# Mutating a nanobody against an endoribonuclease L-PSP family protein

Target, an endoribonuclease L-PSP family protein from Burkholderiales: MPAGHYAPAIIHDQLVYMSGTLPLGLSTHAPTPDSSFEAQLRQLLANCDAVLHAAGSATHKVISFTLYLTELGDWDAADQLLADFFGEHRPSRSVICVPRIRKGYAVQATLIAAL

Starting nanobody, numbered sequentially like the target: EVQLLESGGGLVQPGGSLRLSCAASGRTSGILDMAWFRQAPGKERELVSEIVDGVIILYADSVKGRFTISRDNSKNTLYLQMNSLKPEDTAVYYCNADAIIDGEEEKYWGQGTLVTVSS

Computed backbone of the complex, before any changes:
Amino acid sequence: MPAGHYAPAIIHDQLVYMSGTLPLGLSTHAPTPDSSFEAQLRQLLANCDAVLHAAGSATHKVISFTLYLTELGDWDAADQLLADFFGEHRPSRSVICVPRIRKGYAVQATLIAAL
Amino acid sequence: EVQLLESGGGLVQPGGSLRLSCAASGRTSGILDMAWFRQAPGKERELVSEIVDGVIILYADSVKGRFTISRDNSKNTLYLQMNSLKPEDTAVYYCNADAIIDGEEEKYWGQGTLVTVSS
């Protein structure tokens, strides 16, 4: 059985490089791939925040944020939730529609942040 | 296709330990994620622990610190070490795998192994 050749995040030269992050969660109320886009994105952003804090960073230190989604119709919901997540901070940003995301999720992200 | 075969279930007293195994065979090079689920009588099947992409390890809060998931890639085998077992852990335990086979993501399930924790 193969294993992925990557780390969840890399710290180099005072920067955090986060791998593609999925809306994974194990609580009774964690979203599944069949959950609403908003529920999945909320979990995804919570997971990103947890990785940032574990690395010694924070949401206001995000430099570049890339969001992948599978339906362009979810664009407005993504805009609103990202604005809520970053508050007054405005990172460089890409939102890209892709055919599919692993495990059937509607959304995935990667980011670069300062320490 | 992928086949999954669980073993290691049984009857154990509270506080005891069991080690579950799940042997994968067939097109195992396509496997990306492996997980343990459990289903108690009258309850929904729940995710217990998962190894995603061989990198990310997840545990349900109810088993953190008591259960350890691991895998041996040379034997194509997933393990669940269950320590400090409680009656609430009584369930049929299922092995699950997510795999990409011929460009499609597929889920595979074992037939399950029964764990009974009885005082």

All structures and effects described here are computational predictions, not measurements.

## Mutant 1

Suppose the starting nanobody, our first template, carries L to E at position 58. Is it predicted to become a poorer binder?

Result: Yes, a far poorer one. In CDR2, L58 packs against target L24 and L26, whereas E58 reaches only L26. A charge probably suits this greasy patch badly.

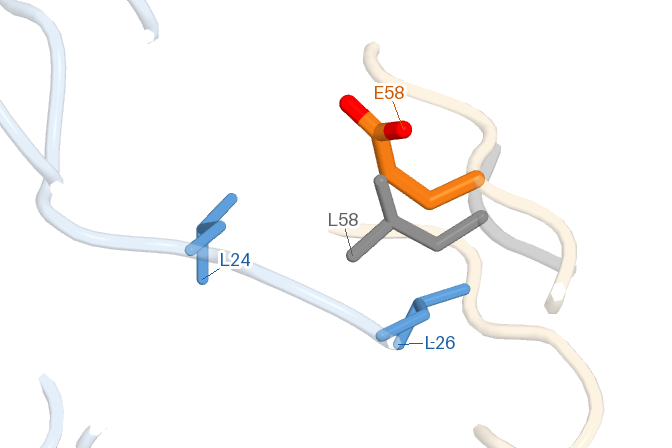
L to E at position 58 near target L24 and L26, with the old side chain gray, the new one orange and target residues blue. These views use one predicted model apiece and draw its polar contacts as dashes; the text goes by what most predictions agree on, which may be fewer bonds.

## Mutant 2

Could L to Y at position 32, D to N at 53 and G to S at 54 boost predicted affinity?

Result: No, it drops sharply. In the template, L32 (CDR1) lies against target R102, D53 (CDR2) hydrogen-bonds with target G4 and Y6, and G54 grazes target A3. The mutant has no reliable pose, so the cause stays unresolved.

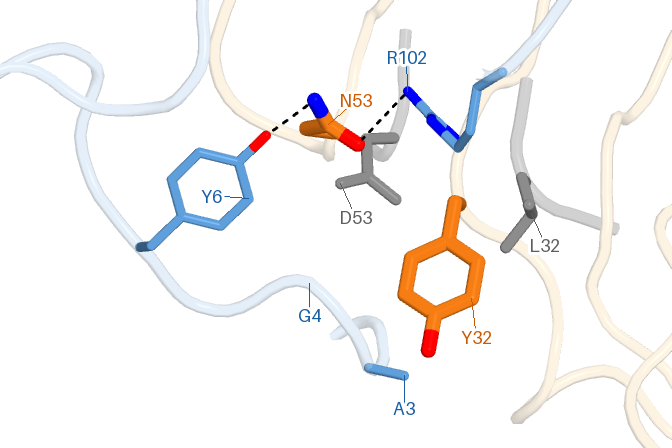
D to N at 53 and L to Y at 32, with target A3, G4, Y6 and R102.

## Mutant 3

Determine whether S to G at position 29, V to D at 55 and D to E at 98 together retain, exceed or fall short of the template's predicted binding.

Result: They fall short. G29 (CDR1) loses a faint contact with target P2, and E98 (CDR3) keeps the salt bridge to target K103. V55 (CDR2) packs against target G4, Y6 and P8, but D55 only brushes the first two. Binder I31, M34 and N76 also lose contacts with target M1.

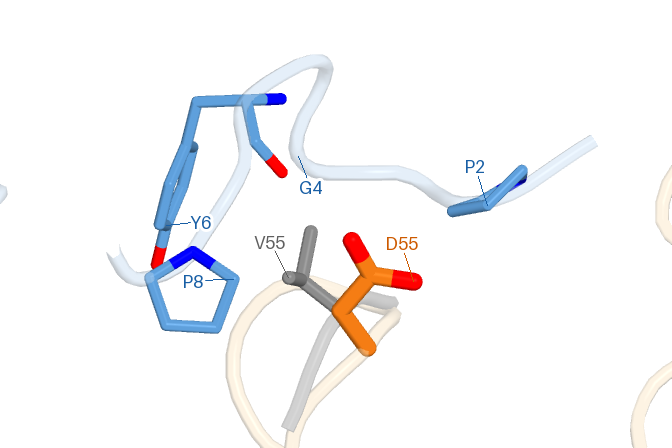
V to D at 55, with target P2, G4, Y6 and P8.

## Mutant 4

Is the target expected to be bound less tightly after D to E at position 98 alone?

Result: No, about equally tightly. Both acids form a salt bridge with target K103, whose flexible side chain presumably accommodates the extra length.

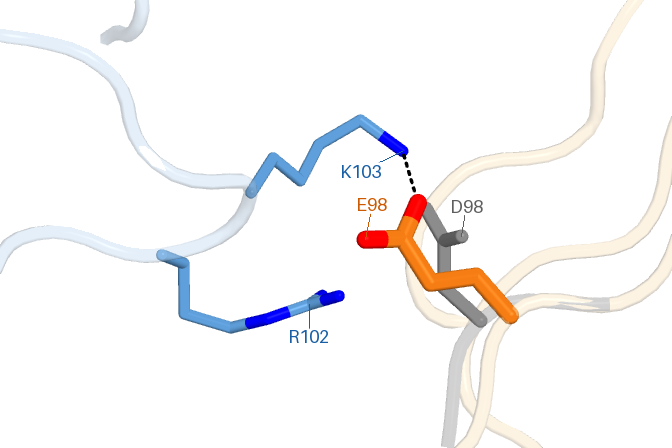
D to E at 98, with target R102 and K103.

## Mutant 5

Suppose M to F at position 34 is present. Does the model predict a poorer binder?

Result: No, one about as good as before. Either hydrophobic side chain at this CDR1 position rests against target M1, and the ring brings no evident advantage. The template keeps M34.

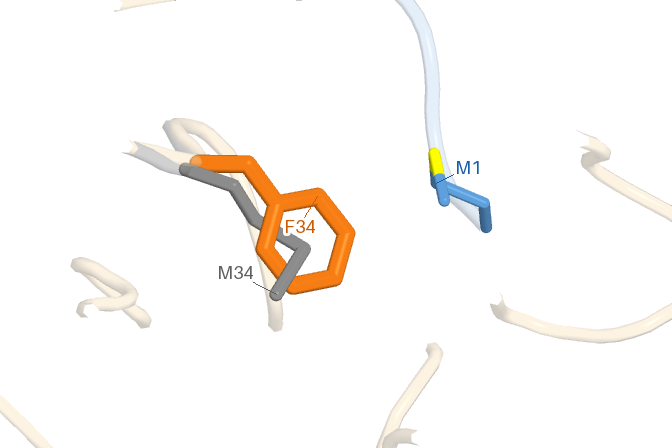
M to F at 34, with target M1.

## Mutant 6

Could D to N at position 33, G to V at 54 and G to A at 103 strengthen computed binding?

Result: No, it weakens greatly, and no dependable pose emerges. Template D33 (CDR1) forms salt bridges with target R102 and K103, which neutral asparagine cannot do. The two glycines, which skim target A3 and R100 respectively, also gain bulk, so blame cannot be assigned.

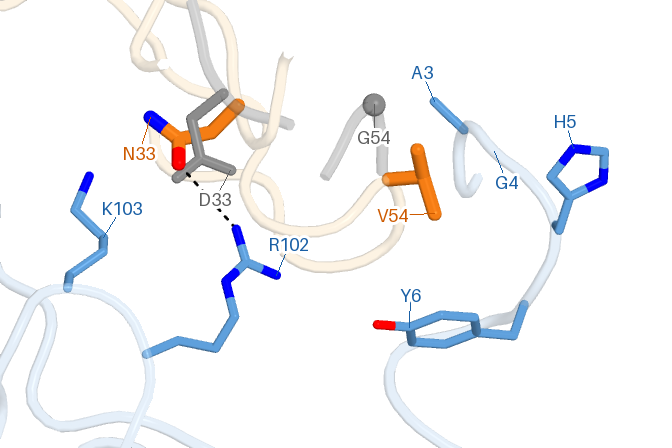
D to N at 33 and G to V at 54, with target A3, G4, Y6, R102 and K103.

## Mutant 7

Determine whether L to R at position 32 retains, exceeds or falls short of the template's modelled binding.

Result: It exceeds it, and this mutant becomes the template. Like the leucine, R32 packs against target R102. Arginines can stack despite their like charges, but the contacts do not explain the gain.

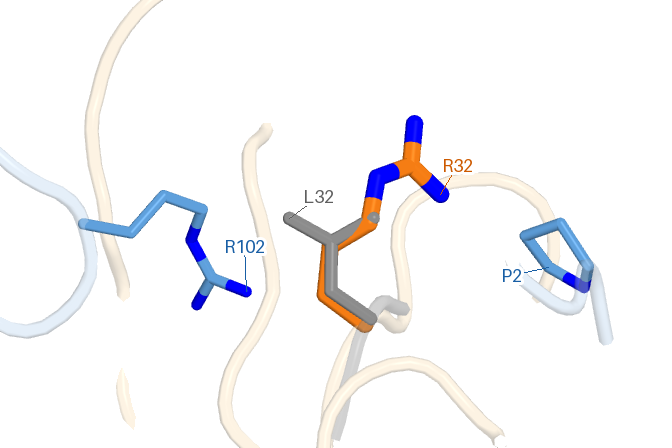
L to R at 32, with target P2 and R102.

## Mutant 8

Will predicted binding be looser after V to D at position 55 alone?

Result: Yes, much looser. Valine's packing against target G4, Y6 and P8 dwindles to light contact with G4 and Y6. Binder D53 gains a salt bridge to target R102, but this apparently cannot replace the nonpolar fit.

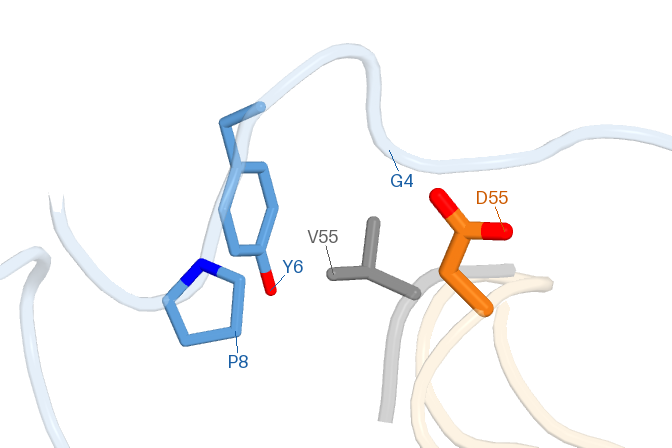
V to D at 55, with target G4, Y6 and P8.

## Mutant 9

Suppose Y replaces V at position 55. Is the nanobody expected to be a poorer binder?

Result: Yes, a poorer one. Y55 packs against target Y6, A7 and P8 but leaves G4. At target R102, binder D53 gains a salt bridge while binder E105 loses its packing. The site seems to prefer a compact nonpolar group.

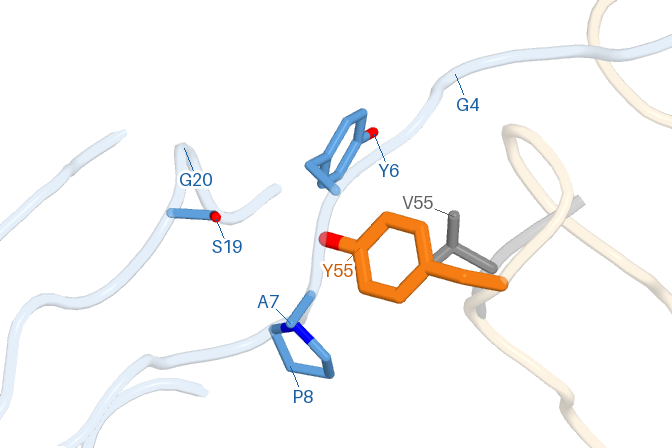
V to Y at 55, with target G4, Y6, A7 and P8.

## Mutant 10

Could I to V at position 31, R to L at 32 and D to R at 33 raise predicted affinity?

Result: No, it falls steeply, leaving no trustworthy pose. These CDR1 mutations shorten a side chain touching target M1, undo the gain at 32, and put a positive charge where D33 pairs with target R102 and K103. Repulsion is plausible but not isolated.

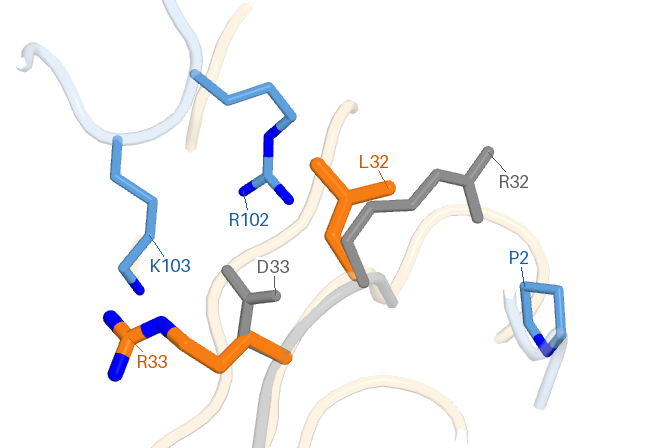
R to L at 32 and D to R at 33, laid onto the template's pose, with target P2, R102 and K103.

## Mutant 11

Determine whether G to S at position 30 retains, exceeds or falls short of the template's computed binding.

Result: It roughly retains it. Neither residue at this CDR1 position touches the target consistently. Binder I100 gains packing against target R102 as binder E105 loses it. The template keeps G30.

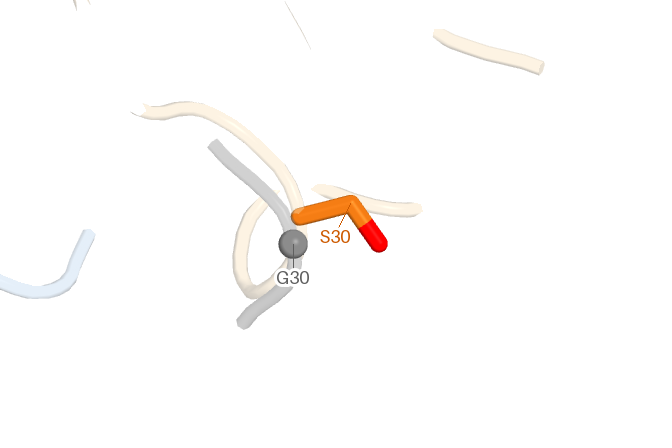
G to S at 30, with no target residue close enough to draw.

## Mutant 12

Is the target predicted to be held less tightly after S to R at position 29, D to E at 53 and D to Q at 98?

Result: No, more tightly, and all three mutations enter the template. R29, like the serine, only grazes target P2. E53 preserves the backbone hydrogen bond to target G4 and both the hydrogen bond and packing with Y6. Q98 trades the salt bridge with target K103 for a hydrogen bond and packing, while binder I100 settles against target R102. No single mutation can be credited.

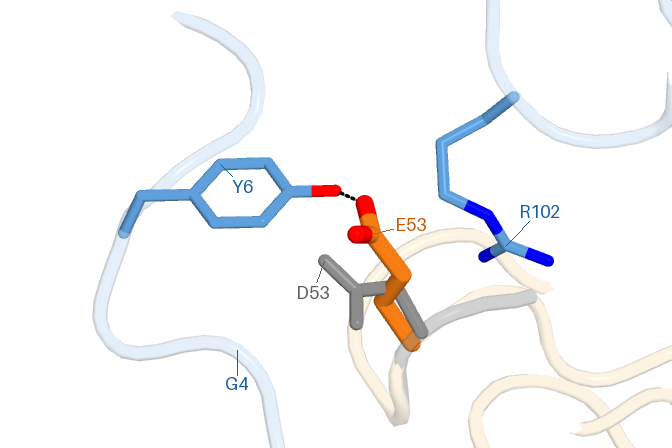
D to E at 53, with target G4, Y6 and R102.

## Mutant 13

Suppose R to Y at position 29, D to T at 33 and I to W at 56 are present. Is a poorer binder predicted?

Result: Yes, a far poorer one, with no credible pose. Template R29 lightly touches target P2, as I56 (CDR2) does target Y6 and L24. Threonine cannot supply D33's salt bridges, though the two new rings may also contribute.

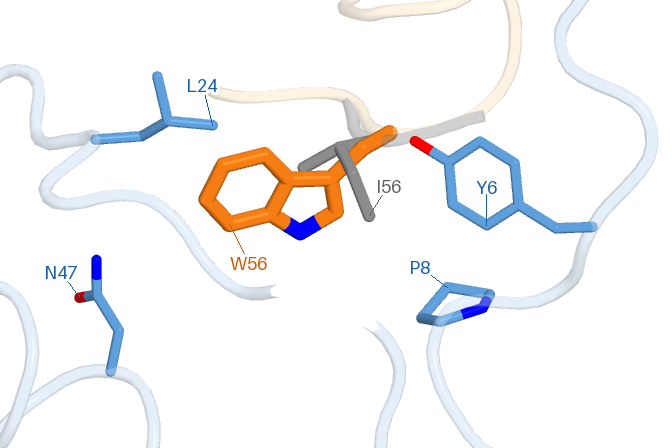
I to W at 56, laid onto the template's pose, with target Y6, P8 and L24.

## Mutant 14

Could R to K at position 29, Y to W at 59 and I to T at 100 boost modelled binding?

Result: No, it declines sharply, and the pose is uncertain. Template R29 and Y59 (CDR2) only skim target P2 and L26 respectively, while I100 (CDR3) packs against target R102. Smaller, polar threonine might weaken that packing, but the cause is unclear.

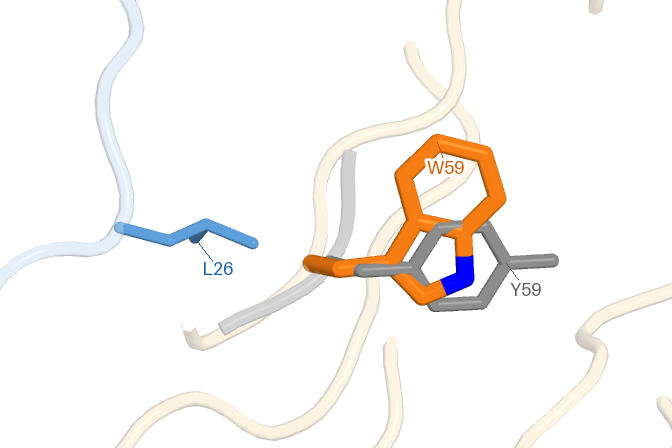
Y to W at 59, laid onto the template's pose, with target L26.

## Mutant 15

Determine whether L to I at position 58 retains, exceeds or falls short of the template's predicted binding.

Result: It falls far short. I58 still packs against target L24 and L26, yet binder E53 loses its hydrogen bond to target Y6, and binder N76 and I100 stop packing against target M1 and R102 respectively. Isoleucine branches nearer the backbone and may shift the whole nanobody.

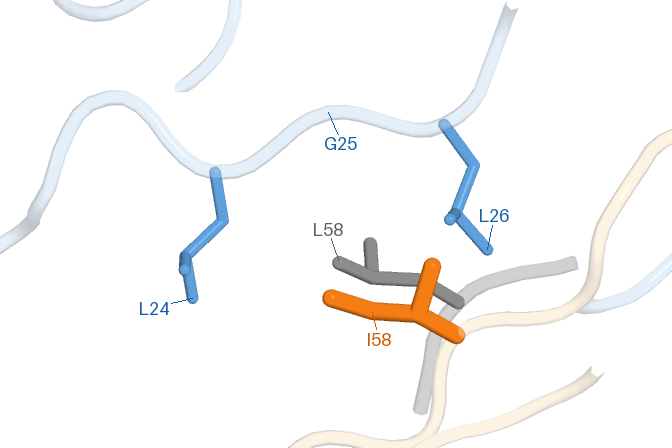
L to I at 58, with target L24, G25 and L26.

## Mutant 16

Will computed binding be looser after E to R at position 53, L to F at 58 and E to D at 105?

Result: Yes, much looser, with no reliable pose. The mutations reverse the charge beside target Y6, enlarge the residue against target L24 and L26, and shorten the CDR3 acid that pairs with target R102. Any could be responsible.

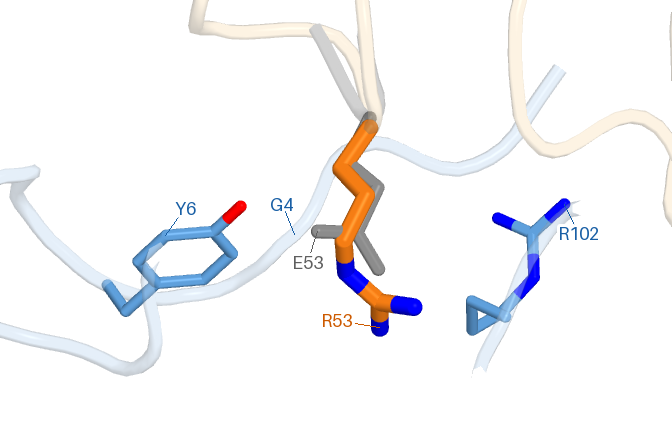
E to R at 53, laid onto the template's pose, with target G4, Y6 and R102.

## Mutant 17

Suppose D to Y at position 33 is the only mutation. Is a poorer binder expected?

Result: Yes, a far poorer one, which cannot be placed confidently on the target. Tyrosine cannot form D33's salt bridges with target R102 and K103. Every mutant lacking D33 loses its pose, suggesting that this small acid anchors the interface.

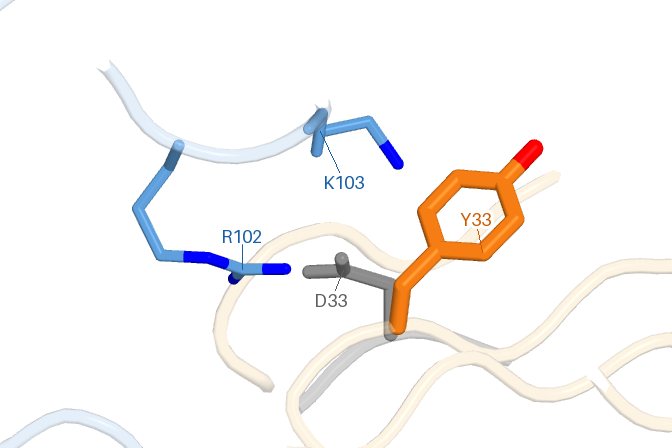
D to Y at 33, laid onto the template's pose, with target R102 and K103.

## What the target wants from a binder

The best design is mutant 12, which carries R29, R32, E53 and Q98. It is predicted to bind better than the starting nanobody, with a moderately confident interface.

Final sequence: EVQLLESGGGLVQPGGSLRLSCAASGRTRGIRDMAWFRQAPGKERELVSEIVEGVIILYADSVKGRFTISRDNSKNTLYLQMNSLKPEDTAVYYCNAQAIIDGEEEKYWGQGTLVTVSS

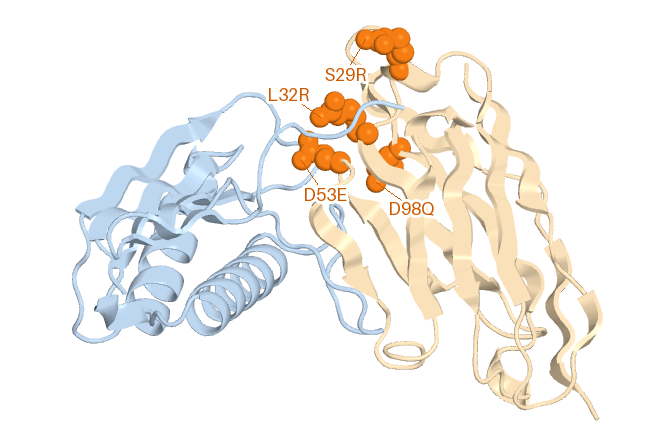
The final complex, with the target pale blue, the binder pale orange and side chains that differ from the start as orange spheres.

The predictions favor acids facing the target's basic loop: binder D33 against R102 and K103, supported by E50 at K103, E104 at R100 and E105 at R102. Binder position 98 appears more flexible, accepting D, E or, alongside other mutations, Q. At 32, arginine is favored over leucine.

Elsewhere they favor closely fitting nonpolar side chains: binder L58 against target L24 and L26, V55 against target G4, Y6 and P8, and M or F at 34 against target M1. Either D or E at binder position 53 maintains the hydrogen bonds to target G4 and Y6.

They argue against replacing binder D33, placing acids at 55 or 58, enlarging 55 to tyrosine, or even exchanging L58 for isoleucine.